# Side-chain replacements in a minibinder against a CarD-like/TRCF domain protein

The surface covered by this binder ran from a short helix across several strands and their connecting loops, mixing nonpolar side chains with charged ones. It belonged to a CarD-like/TRCF RNAP-interacting domain-containing protein from the Terrabacteria group. The 88-residue minibinder faced it mainly with helices 1 and 2.

Target sequence: MAWSNETFLIGEKVKVEGEKGFGVITRIDVERGLVYVLFKRMREEAYPYPEAIEQHILKTDLHQK

Starting binder: SSIEPLEAFPLVRSVIRERYGGLSSRGVQDVFLLFVDAMSRVGKDVLSVKDLREVKELLKEIAKKKGFSKEFRRIVIDIADEVIRRVQ

Modelled complex:
Amino acid sequence: MAWSNETFLIGEKVKVEGEKGFGVITRIDVERGLVYVLFKRMREEAYPYPEAIEQHILKTDLHQK
Amino acid sequence: SSIEPLEAFPLVRSVIRERYGGLSSRGVQDVFLLFVDAMSRVGKDVLSVKDLREVKELLKEIAKKKGFSKEFRRIVIDIADEVIRRVQ
Repeated sequence: MAWSNETFLIGEKVKVEGEKGFGVITRIDVERGLVYVLFKRMREEAYPYPEAIEQHILKTDLHQK
Repeated sequence: SSIEPLEAFPLVRSVIRERYGGLSSRGVQDVFLLFVDAMSRVGKDVLSVKDLREVKELLKEIAKKKGFSKEFRRIVIDIADEVIRRVQ
């Protein structure tokens, strides 16, 4: 069974502009337009969804070839 | 052996995709929210196998308190067990 577009991103590593290390997407709140990224020491940050991905503030390796 | 929390979430994702591909989008997010909550309560930068067993016990407690079904709680615990197995 296929996951939704939002669910497909959950658990993926992301490179975030302005951050030294990778984060992990842990939640996408479509109603509020937010994607949550967890960094080291359990620091959680929220970014505009889907805008942060579209503008390459968040970069994932999830691409079909 | 041990694992950083950030490394554990890709394992959780892999287990879900391999074994529980039938979970709804809400179910998948609930699993991750439970793991985030449990790992935050342990509060360590690096988790030993013993720490992961504590995470598992916290998952049981948190999921029960939040009123998740018995079936869903079993899935969460099975995921935790598999994560522990892969870290060992």

Each trial made one replacement in the parent, meaning the best design up to that point. All structures and binding effects were computed, and experiments would be needed to confirm them.

## Trial 1: V28K

The V28K replacement in helix 2 ranked lower than the starting design. Valine had rested against the target's Trp3 and Thr7, whereas lysine only grazed Thr7. A long, charged side chain was probably a poor substitute for compact nonpolar packing.

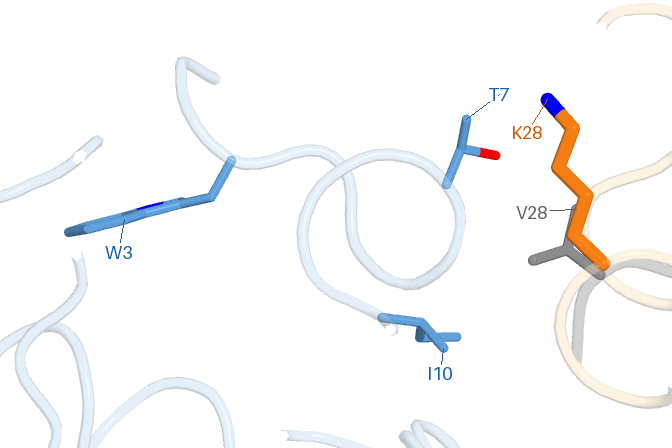
V28K, with the old side chain in gray, the new one in orange and target residues Trp3, Thr7 and Ile10 in blue. Dashes in these pictures mark polar contacts in a single prediction; only those that persist from model to model count as bonds in the text.

## Trial 2: P10E

Computed binding went down with P10E. Proline in helix 1 had lain against the target's Lys13. Glutamate might seem a natural partner for lysine, but the variant could not be positioned reliably, leaving the cause uncertain.

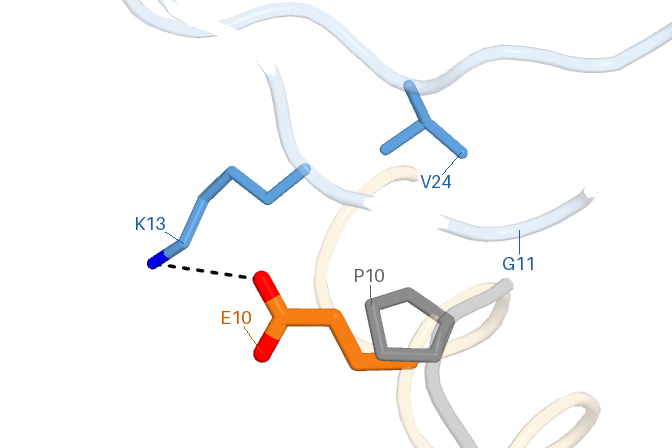
P10E beside target residues Gly11, Lys13 and Val24.

## Trial 3: S25F

S25F came out ahead in the prediction and became the parent. Serine in helix 2 had hydrogen-bonded to the target's Thr7, while phenylalanine spread across Glu6, Thr7, Ile10 and Ile28. The binder's Val28 also gained contact with target Ile10, and its Gln29 with target Arg27. Broader packing apparently outweighed the lost hydrogen bond.

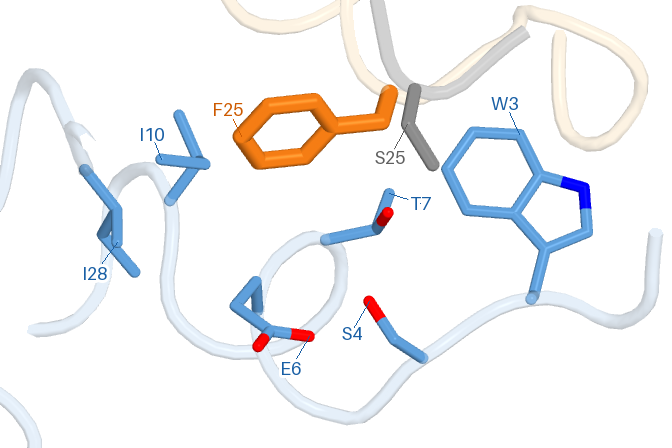
S25F with target residues including Glu6, Thr7, Ile10 and Ile28.

## Trial 4: V36F

V36F gave a poorer predicted binder and was dropped. In helix 2, valine had touched the target's Thr26 and Met42. Phenylalanine kept Met42 but exchanged Thr26 for Leu38, while binder Pro10 reached target Val24. The ring may have been too bulky to sit comfortably against these strands.

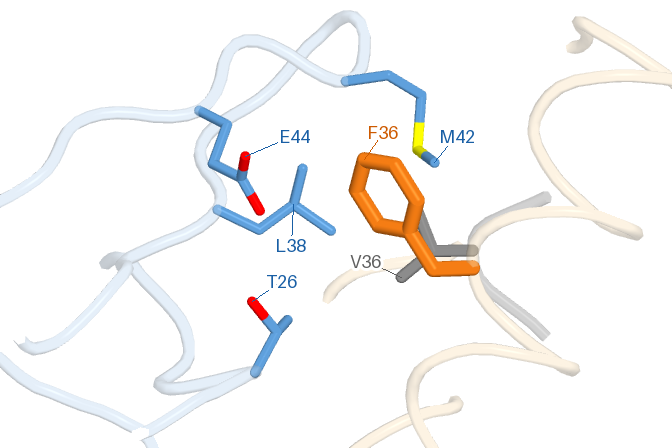
V36F near target residues Thr26, Leu38 and Met42.

## Trial 5: V28A

V28A was predicted to be deleterious, so valine stayed. In this parent it contacted the target's Thr7 and Ile10; alanine met only Trp3, and binder Phe25 lost target Ile28. Together with V28K, this suggested that the site needed a nonpolar group larger than a methyl.

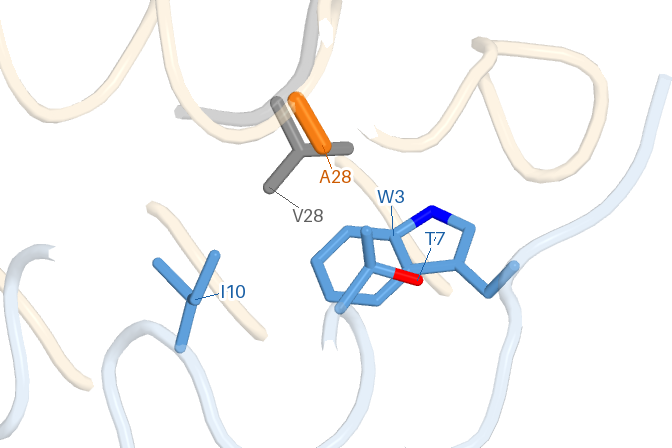
V28A with target residues Trp3, Thr7 and Ile10.

## Trial 6: E4Q

The loop replacement E4Q was predicted to be neutral and was not retained. Glutamate had formed a salt bridge with the target's Lys40, which glutamine scarcely reached. The ion pair seemingly contributed little, as is common where water competes for the charges.

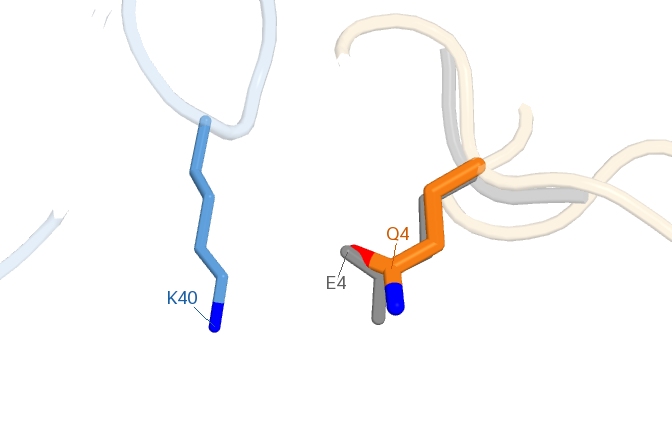
E4Q beside target Lys40.

## Trial 7: L23N

L23N came out behind in the prediction, leaving the parent in place. This loop leucine had only brushed the target's Trp3, and asparagine made no lasting contact. However, binder Phe25 lost its packing against target Ile10 and Ile28, so leucine may have helped to position the start of helix 2.

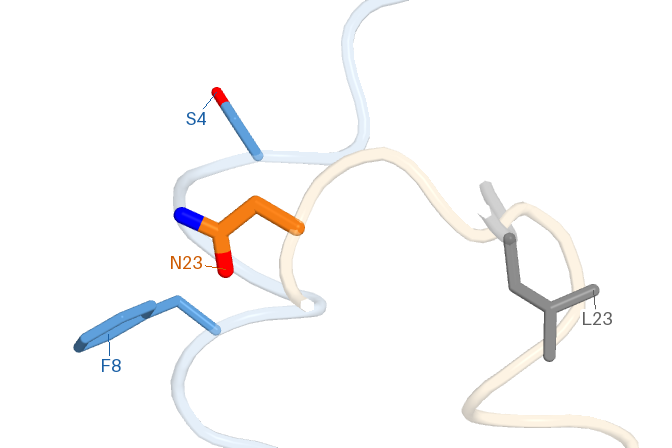
L23N, with the old binder superimposed on the new pose, near target Ser4 and Phe8.

## Trial 8: F32I

Computed binding went up with F32I, which was carried forward. Phenylalanine in helix 2 had covered the target's Ile10 and Gly11; isoleucine contacted Ile10 and Thr26. Binder residues Val28, Leu33 and Val36 gained target Trp3, Thr26 and Leu38, respectively, although binder Phe25 and Val36 lost target Ile28 and Met42. The smaller, branched side chain perhaps let the helix settle more favorably on the strands.

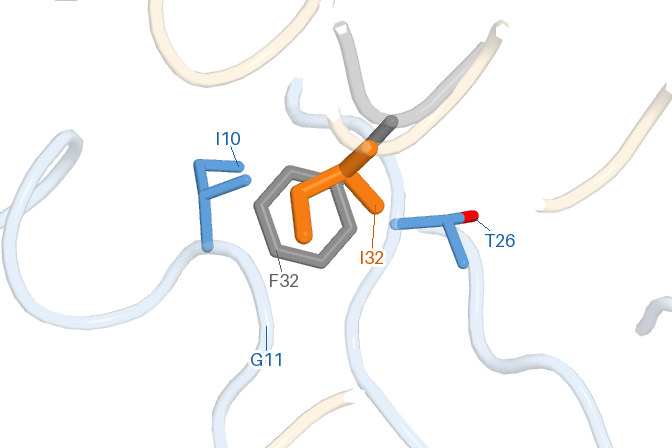
F32I against target residues Ile10, Gly11 and Thr26.

## Trial 9: S40A

S40A ranked about level with the parent, which was kept. Alanine in helix 2 leaned against the target's Met42, where serine had made only glancing contact. The added packing was presumably too modest to matter.

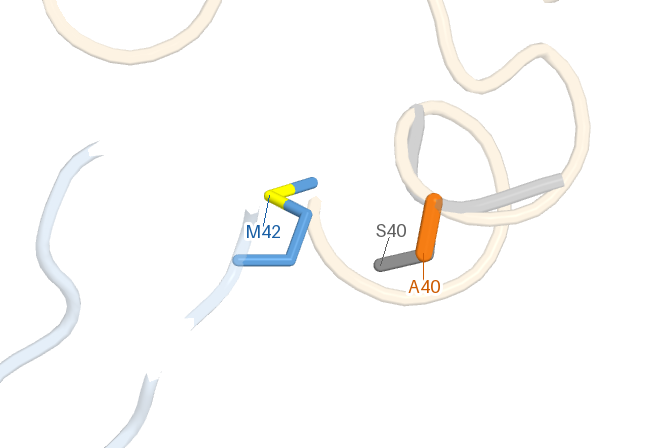
S40A next to target Met42.

## Trial 10: R19K

R19K left computed binding essentially unchanged and was set aside. Neither side chain engaged the target consistently from this helix 1 position, and the positive charge was conserved.

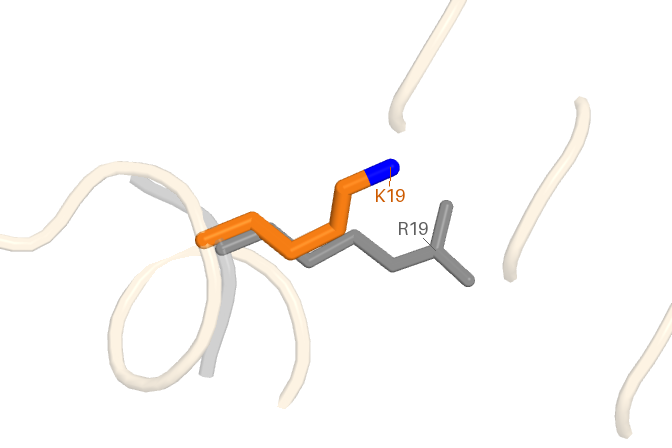
R19K, with no target residue close enough to be drawn.

## Trial 11: F9N

The F9N variant ranked lower and was discarded. Phenylalanine in helix 1 had covered the target's Val24 and Leu38, but asparagine retained only Val24. Binder Pro10 shifted from target Lys13 to Val24, and binder Val36 lost target Thr26. A polar amide probably paid a price for shedding water against this nonpolar patch.

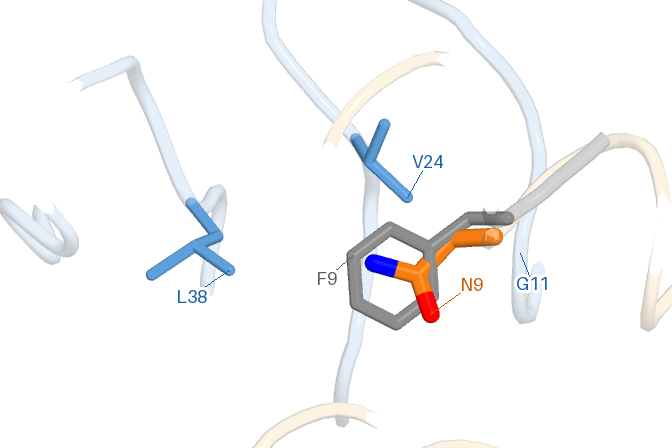
F9N with target residues Gly11, Val24 and Leu38.

## Trial 12: F9L

The F9L variant was a better predicted binder and became the parent. Like asparagine, leucine kept the target's Val24 and gave up Leu38, and binder Val36 again lost target Thr26. Binder Pro5 gained target Met42, and binder Pro10 added target Val24 while keeping Lys13. Because leucine and asparagine are similar in shape, their opposite outcomes pointed to nonpolar character as the likely requirement, with no need for a ring.

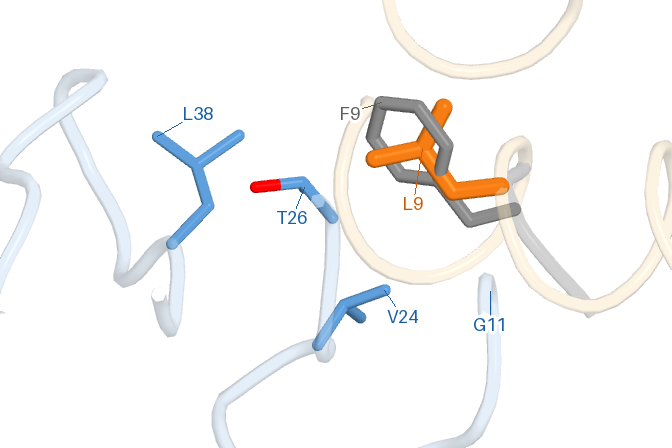
F9L with target residues Gly11, Val24, Thr26 and Leu38.

## Trial 13: M39L

M39L made little difference to the prediction, and methionine remained. Both side chains merely skimmed the target's Met42 from helix 2. Binder Pro5 lost its contact with that residue at no evident cost.

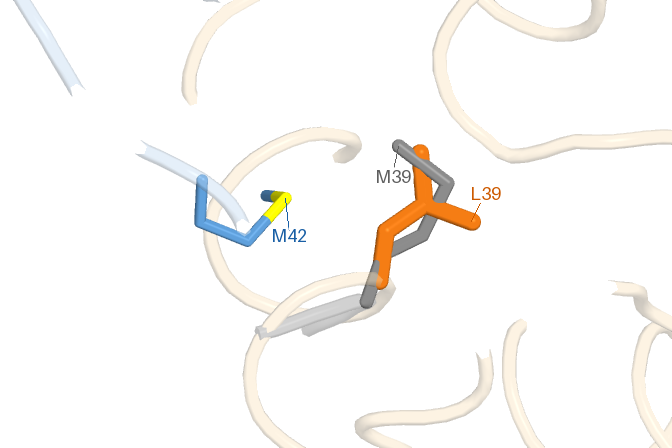
M39L near target Met42.

## Trial 14: F25K

F25K was predicted to be neutral, so phenylalanine stayed. Lysine preserved packing with the target's Glu6, Ile10 and Ile28, lost Thr7, and added a salt bridge to Glu6 and a hydrogen bond to the Ile28 backbone. Binder Leu33 lost target Arg27. Lysine's long hydrocarbon stem and charged tip together appeared to stand in for the ring.

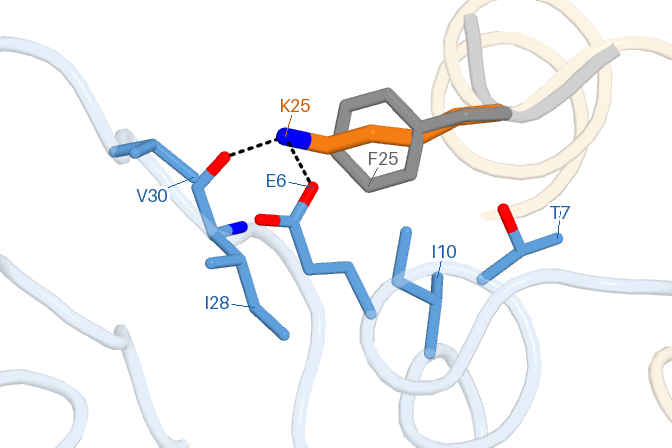
F25K among target residues including Glu6, Thr7, Ile10 and Ile28.

## Trial 15: R13D

With R13D, computed binding went down, and arginine was retained. From helix 1, it had hydrogen-bonded to the backbone of the target's Phe8 and Ile10 and lain along Gly11 and Glu12. Aspartate kept the Gly11 contact but brought a negative charge close to Glu12.

Binder Arg17 gained a salt bridge to target Glu12, yet binder Ile16, Arg17 and Gly21 all lost target Trp3. Missing hydrogen bonds, charge repulsion and reduced packing could each have contributed.

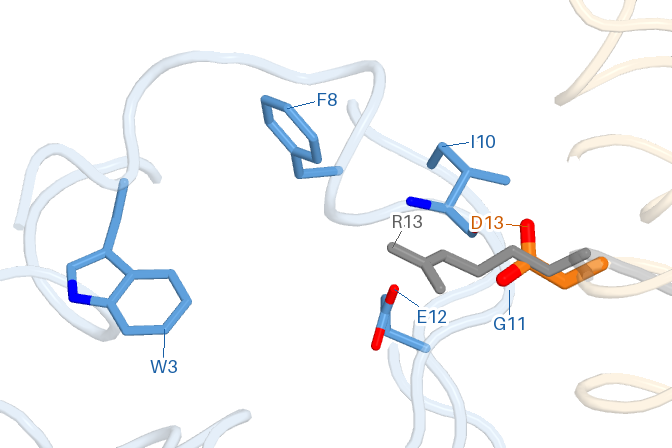
R13D with target residues Trp3, Phe8, Ile10, Gly11 and Glu12.

## Trial 16: L9R

L9R came out far behind in the prediction and was rejected. Leucine had sat against the target's Val24, but no dependable arrangement emerged for the arginine variant. Its contacts were therefore unknown, although a large, charged group would be expected to suit this nonpolar patch poorly.

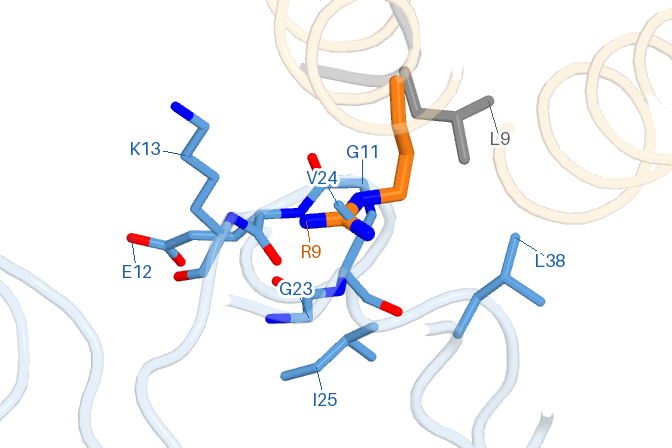
L9R, superimposed on the earlier design's pose, near target residues including Lys13, Val24 and Leu38.

## Trial 17: R17I

R17I ranked about the same as the parent and was not adopted. Arginine in helix 1 had contacted the target's Trp3 and Phe8. Isoleucine kept Trp3, which also gained a hydrogen bond from the backbone of binder Leu23. A charge thus seemed dispensable here.

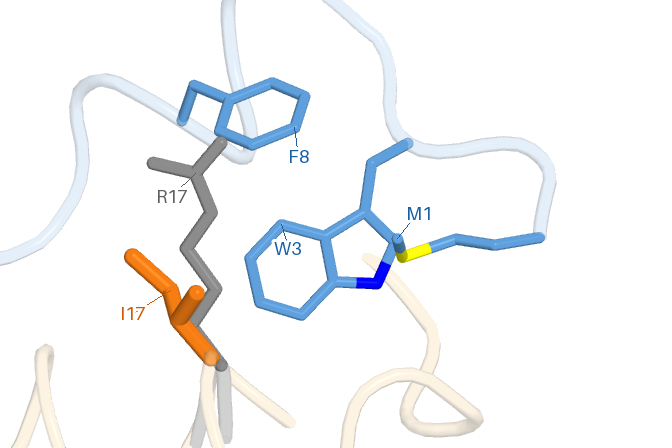
R17I beside target residues Met1, Trp3 and Phe8.

## The design combining S25F, F32I and F9L

The best design of the series carried S25F, F32I and F9L. It ranked far higher than the start, and its interface was predicted with confidence.

Final binder: SSIEPLEALPLVRSVIRERYGGLSFRGVQDVILLFVDAMSRVGKDVLSVKDLREVKELLKEIAKKKGFSKEFRRIVIDIADEVIRRVQ

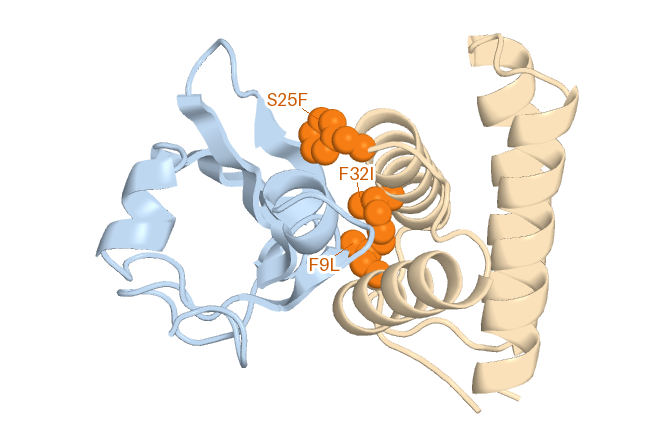
The final complex, with the target in pale blue, the binder in pale orange and side chains that differ from the start as orange spheres.

## What the predictions favored

On binder helix 1, the predictions favored a nonpolar residue at position 9 against target Val24, with leucine ahead of phenylalanine. They also preferred Pro10 beside target Lys13, and Arg13 reaching the target backbone at Phe8 and Ile10. Binder Leu6 covered target Val24 and Leu38 through Lys40, and binder Ile16 met target Trp3, although neither position was varied.

On helix 2, they favored a side chain at position 25 long enough to span target Glu6, Ile10 and Ile28, whether phenylalanine or lysine. Medium-sized, branched nonpolar residues suited binder positions 28, 32 and 36, along the target surface from Trp3 past Ile10 and Thr26 to Leu38. Leucine was preferred at position 23 in the preceding loop, while binder positions 4, 17, 19, 39 and 40 tolerated the replacements tried.

The changes to avoid in the binder, as modelled, were polar or charged groups at position 9, acidic residues at 10 and 13, asparagine at 23, alanine or lysine at 28, and phenylalanine at 32 or 36.